User: The target is a tail assembly chaperone, or possibly one domain of it.

Target sequence: MSQFAHLKKMEVQGGKTAEFKMHALEGTPVLTVKPAMESNKAYFNASLKASRSNMRSIRNGNVTAGLLDETRETDRELYGKHIIVGWNNVLDSSGKSVPFDRSVASDFLEALPNWLFDELREFCGTPSNFIEDHQVDTEAVAKNSKSV

Starting minibinder sequence: NDDDDNNSILIGIKFTLERMYLFLANELKDIEDDDDDDDDDDDKRRSKKLRKAIETLETAMEEFENSDSKSDSEDNLDVFEKILKLIAKVFDDQ

Here is the predicted structure of the unmutated complex.
């Protein structure tokens, strides 16, 4: 469909970052995040490997709402490894700023209440948060990578 | 917040179903892209099961996208468990 080729610029690039502001927390931490989507190949491949374990559990008869908790806990790990790439204004219990570090990010994500972590997941899974908001007919970006 | 808890449950269900969908779609793609398969009857049977499971998930994800966010969280969890049982039954080979 060459007459609609300009729509390909609405595809999410897996390396594109966005800022997620956490107004509910003291200091209003700002997390710099990548998409939690297929275009983020490192995240996607890791999520497929984790999904194999979940499917095995379902096949063995674990068909309860506990899978929601298992999936969320897996995602805290995946997000620490593949989604969060930086932050500002994350505070420790003494109110002091904590520098970004990947192992510290994992600890932060593990400590988040479910509802805050789920807000982070919703943000990272929403394509419009990672798309440049302009139409560029002369900037033919040849990013024809697949997207769902 | 009580509304935040229910919203968190709905978000969790959506992400879990979407994750399962992507996994099953990728498994199906692997079967269809492998030309060195023996054209085994087991591969064809597995491919049909994967397609049925994917259709089940697509319907479920559409239902959750259309659901009222004010729905009772216990009812949403019951629906989620029914979906998981349907998926497990698809893989219970008969």
């Amino acid at each position: 469909m060459s007459q609609f080729a300009h729509l390909k610029k609405m595809e999410v690039q897996g390396g594109k970052t966005a800022e997620f502001k956490m107004h509910a927390l003291e200091g209003t931490p700002v997390l710099t995040v990548k998409p939690a989507m297929e275009s983020n190949k490192a995240y996607f491949n890791a999520s497929l490997k984790a999904s194999r374990s979940n499917m095995r559990s379902i096949r063995n008869g674990n068909v309860t709402a506990g899978l929601l908790d298992e999936t969320r806990e897996t995602d805290r790990e995946l997000y620490g490894k593949h989604i969060i790439v930086g932050w500002n204004n994350v505070l420790d219990s003494s109110g002091k700023s904590v520098p970004f570090d990947r192992s510290v990010a994992s600890d932060f994500l593990e400590a988040l209440p479910n509802w805050l972590f789920d807000e982070l997941r919703e943000f990272c899974g929403t394509p419009s948060n990672f798309i440049e908001d302009h139409q560029v007919d002369t900037e033919a970006v040849a990013k024809n990578s697949k997207s769902v | 917040n009580d509304d935040d808890d229910n919203n968190s449950i709905l978000i969790g269900i959506k992400f879990t179903l979407e994750r399962m969908y992507l996994f099953l779609a990728n498994e199906l793609k692997d079967i269809e892209d492998d030309d060195d398969d023996d054209d085994d009857d087991d591969d064809k049977r597995r491919s049909k099961k994967l397609r049925k499971a994917i259709e089940t998930l697509e319907t479920a994800m559409e239902e959750f996208e259309n659901s009222d966010s004010k729905s009772d969280s216990e009812d949403n969890l019951d629906v989620f468990e029914k979906i998981l049982k349907l998926i497990a039954k698809v893989f219970d080979d008969q």

Model: All structures and affinity changes here are computed predictions, with no experimental measurements behind them.

User: The first design carries F80R. In the binder's third helix, F80 rests against target A65, L67 and L68. What does arginine do there?

Model: Predicted affinity decreases, and the starting sequence remains the parent. The complex cannot be modelled with confidence, so there are no new contacts to describe. Those target side chains are nonpolar, and a charged group probably suits them less well than an aromatic ring.

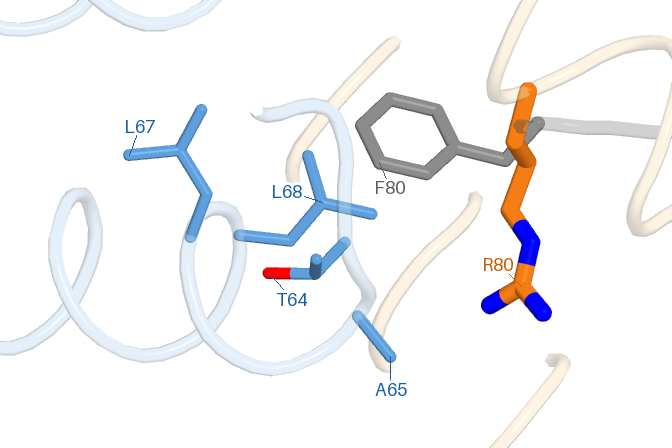
F80R is shown with the old side chain in gray, the new one in orange, and target T64, A65, L67 and L68 in blue. Each close-up shows one of several predicted models, with close polar atoms joined by dashes; the text follows the consensus of the predictions, so the two can differ.

User: What about G12S, in the binder's first helix? G12 only grazes target L68 and R121.

Model: Predicted affinity increases greatly, and this design becomes the parent sequence. S12 packs against target L68, while binder L77 gains contact with target A65. Serine may fill a small gap, and it is generally more at home in a helix than glycine.

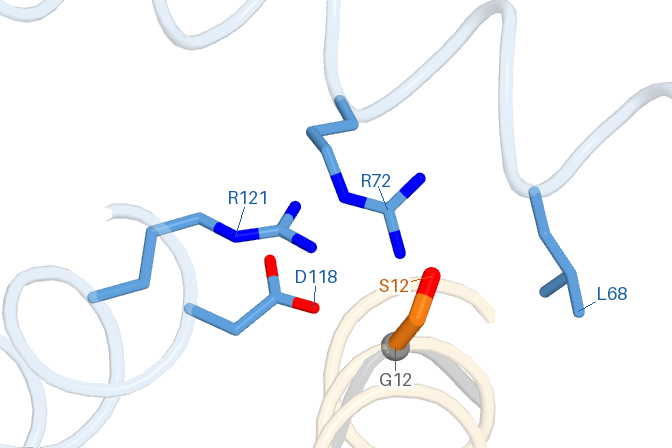
G12S is shown near target L68, R72, D118 and R121.

User: That serine now lies against target L68. How does S12V compare?

Model: There is a large decrease in predicted affinity, so serine stays. No reliable binding arrangement emerges. Valine might seem a natural partner for leucine, but it lacks the hydroxyl and branches close to the backbone, either of which could matter beside the target's charged residues.

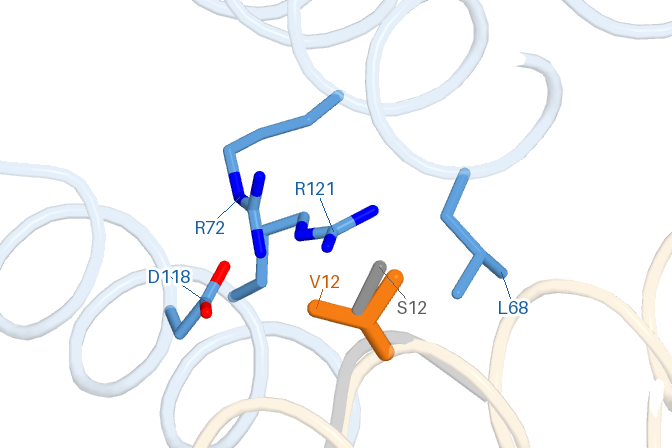
S12V is shown with target L68, R72, D118 and R121.

User: In the parent sequence, F91 of the binder's third helix leans on target R59. What happens with F91L?

Model: Predicted affinity is essentially unchanged, and the edit is not kept. L91 also packs against R59, although binder L77 loses target A65 and binder F80 loses target L67. An aromatic ring seems unnecessary for this contact.

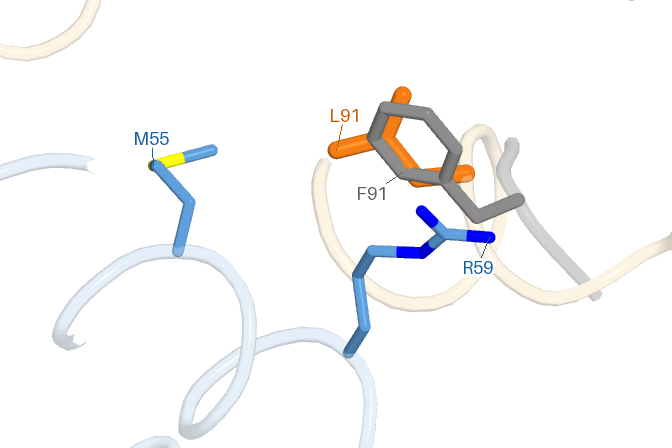
F91L is shown beside target M55 and R59.

User: L24, in the binder's first helix, makes only glancing contact with target M55. What is the effect of L24N?

Model: Predicted affinity decreases sharply, leaving the parent sequence as it is. The binder's placement becomes uncertain, which so light a contact does not explain. Leucine may support the binder's own fold, whereas asparagine is polar and less inclined to form a helix.

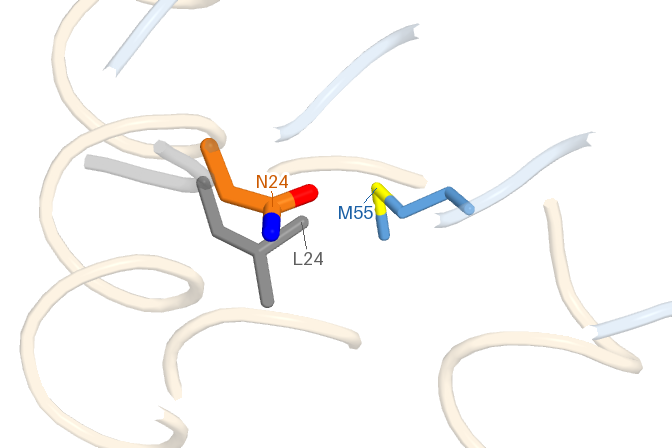
L24N is shown next to target M55.

User: Back at binder S12, which touches target L68, what does S12F give?

Model: It gives a large decrease in predicted affinity and is dropped. The prediction offers no dependable picture of the complex. Like valine, phenylalanine cannot form side-chain hydrogen bonds, and its ring may be hard to accommodate among the nearby charges.

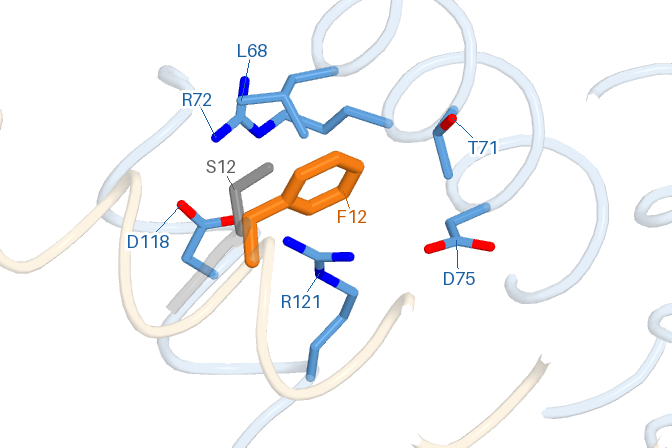
S12F is shown among target L68, T71, R72, D75, D118 and R121.

User: L77 in the binder's third helix contacts target A65. How does L77Y fare?

Model: The parent sequence stays, because predicted affinity decreases. Y77 reaches target L68 as well as A65, but binder F23 loses contact with target L48. The rigid ring may shift the binder enough to loosen packing elsewhere.

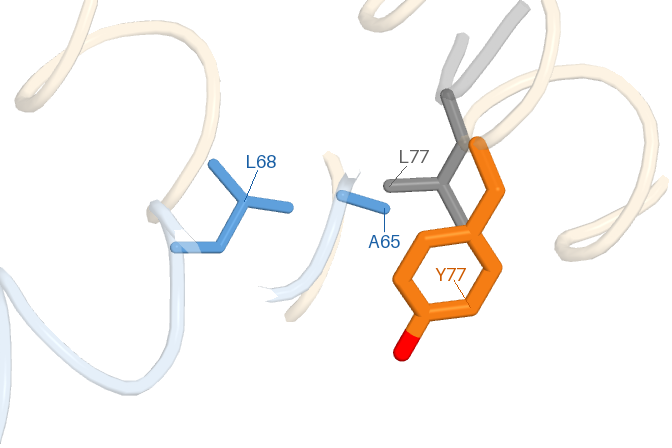
L77Y is shown with target A65 and L68.

User: Early in the binder's first helix, S8 forms a hydrogen bond with target D118. What follows from S8N?

Model: A decrease in predicted affinity follows, so S8 is retained. N8 lies against target W115 and no longer bonds to D118. The short serine probably places its hydroxyl where the aspartate can accept a hydrogen bond, and the longer amide does not reproduce that geometry.

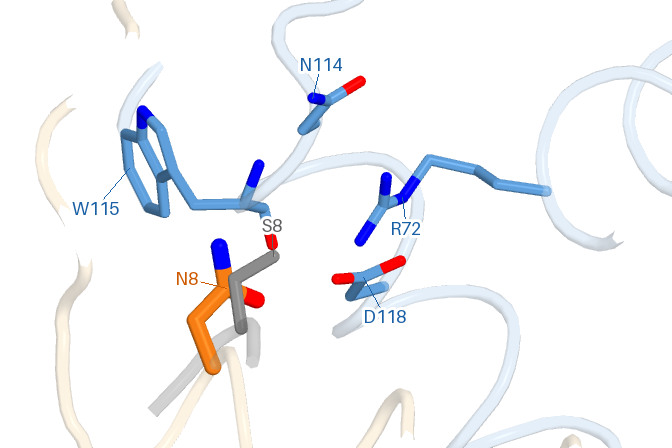
S8N is shown near target R72, N114, W115 and D118.

User: Another design replaces binder S12, the residue against target L68, through the edit S12W. What is the result?

Model: Predicted affinity decreases, and serine is kept. W12 packs against target L68, T71, R72, D75, F117 and R121, and forms a hydrogen bond with D118. Binder F15 gains target T71 and D75, and binder R19 gains a hydrogen bond to target S47. However, binder T16 loses target L67 and L68, and R19 loses its salt bridge with target D75.

Tryptophan appears to make room at its neighbours' expense. It is larger than valine or phenylalanine yet costs less, so size alone cannot explain this position. Its ability to donate a hydrogen bond, shared with serine, may soften the loss.

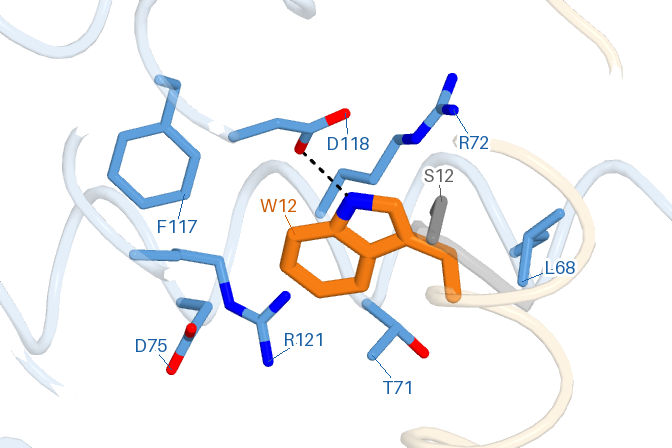
S12W is shown among target L68, T71, R72, D75, F117, D118 and R121.

User: What if S8D replaces the binder serine that bonds to target D118?

Model: Predicted affinity decreases steeply, with no trustworthy model of the complex, and the edit is set aside. Aspartate likely both removes the hydrogen bond and repels D118. That would explain why it fares worse than the similarly shaped but neutral asparagine.

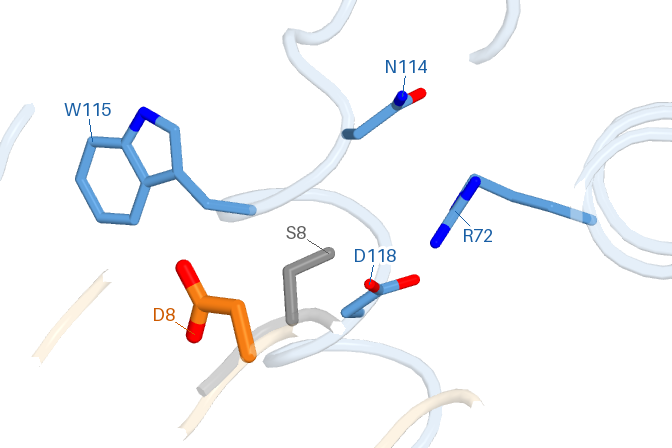
S8D is shown with target R72, N114, W115 and D118.

User: Binder F80 covers target A65, L67 and L68. How does F80N do?

Model: The decrease in predicted affinity is large, so F80 stays. As with arginine, the binder finds no convincing placement. Both results suggest that this patch needs nonpolar cover, and asparagine lacks even the hydrocarbon stretch that arginine offers.

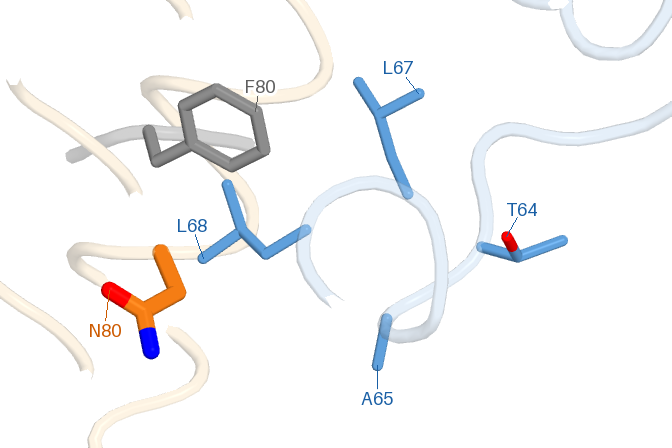
F80N is shown beside target T64, A65, L67 and L68.

User: T16, in the binder's first helix, sits against target L67 and L68. What does T16Q change?

Model: Predicted affinity holds about level, and the parent sequence is unchanged. Q16 keeps both leucine contacts and reaches target T71, forming a hydrogen bond with it. Meanwhile, binder R19 loses its hydrogen bond to target Y43, and binder F80 loses target L67. The gains and losses plausibly cancel.

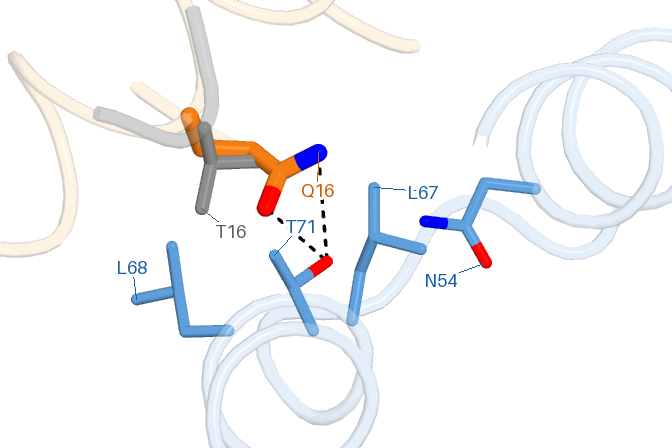
T16Q is shown with target N54, L67, L68 and T71.

User: In the same binder helix, R19 has a hydrogen bond to target Y43, packs on S47 and forms a salt bridge with D75. What about R19K?

Model: Predicted affinity increases, making this design, with S12 and K19, the parent sequence. K19 preserves the bond to Y43 and the bridge to D75, forms a hydrogen bond with S47 and packs against target T71. Lysine's compact charged tip may fit among these polar groups better than arginine's broad, flat one.

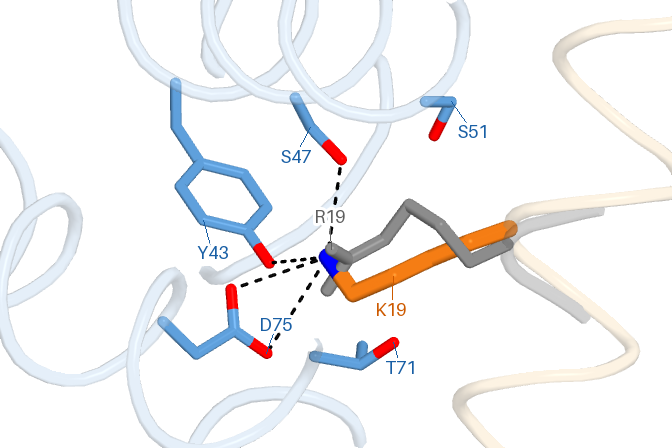
R19K is shown among target Y43, S47, S51, T71 and D75.

User: E81 in the binder's third helix touches target T64 and A65, with a hydrogen bond to the A65 backbone. What does E81P do?

Model: It brings a major decrease in predicted affinity and is not carried forward. Where the binder sits is no longer clear. Proline cannot make glutamate's hydrogen bond, and it probably distorts the helix that also presents F80 and L84 to the target.

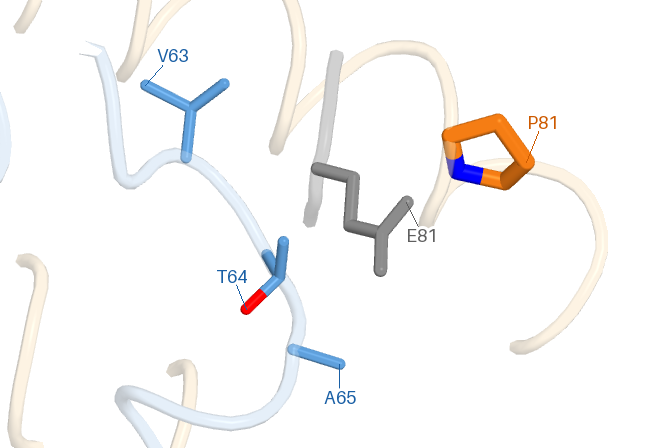
E81P is overlaid on the parent sequence's pose, near target V63, T64 and A65.

User: Returning to binder L77, which rests on target A65, how does L77K turn out?

Model: With lysine, predicted affinity increases, and this design becomes the parent sequence. K77 still packs against A65. The new contacts involve D4, in a binder loop, which forms a salt bridge with target R72 and a hydrogen bond with N114, though it also approaches the like-charged D69.

Flexible lysine may preserve the A65 contact without the shift suspected for tyrosine, and its charge may suit this very acidic binder. The local contacts do not explain why D4 engages.

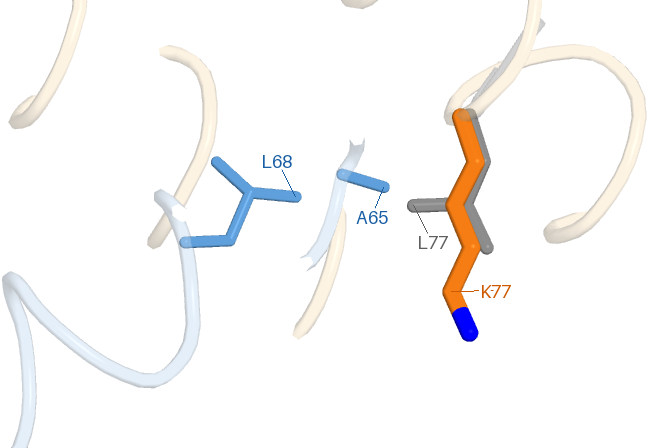
L77K is shown beside target A65 and L68.

User: Which design is best overall?

Model: It is the one combining G12S, R19K and L77K, with a confidently modelled interface and a large increase in predicted affinity over the start. In this model, binder S12 also forms hydrogen bonds with target R72 and R121.

Final sequence: NDDDDNNSILISIKFTLEKMYLFLANELKDIEDDDDDDDDDDDKRRSKKLRKAIETLETAMEEFENSDSKSDSEDNKDVFEKILKLIAKVFDDQ

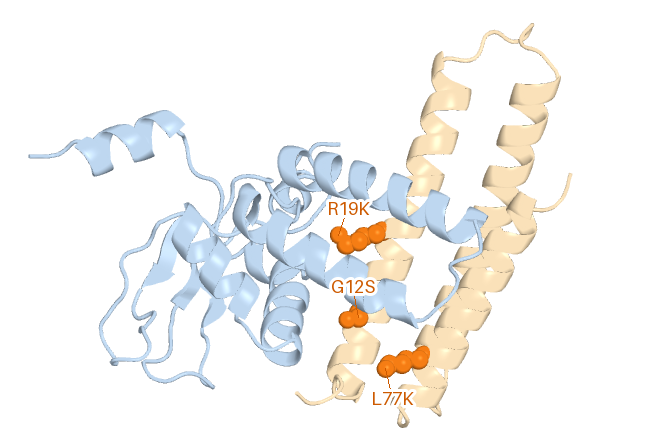
The whole final complex is shown with the target in pale blue, the binder in pale orange, and side chains that differ from the start as orange spheres.

User: What does this target want from a binder?

Model: The predictions favor small hydroxyl side chains at binder positions 8 and 12, with S8 bonding to target D118 and S12 fitting beside L68, R72 and R121. At position 19, they favor lysine, which links target Y43, S47 and D75. On the third helix, they favor nonpolar F80 over target A65, L67 and L68, E81 at the A65 backbone, and lysine over leucine or tyrosine at position 77.

Binder I11, I13, F15, M20, L22, F23 and L84 supply further modelled packing, and E27 pairs with target R52, but no edit probes them. Position 16 tolerates glutamine, and position 91 tolerates leucine.

The predictions argue against asparagine or aspartate at 8, valine or aromatic rings at 12, asparagine at 24, polar or charged replacements at 80, and proline at 81. Added contacts may count for little when they displace existing ones.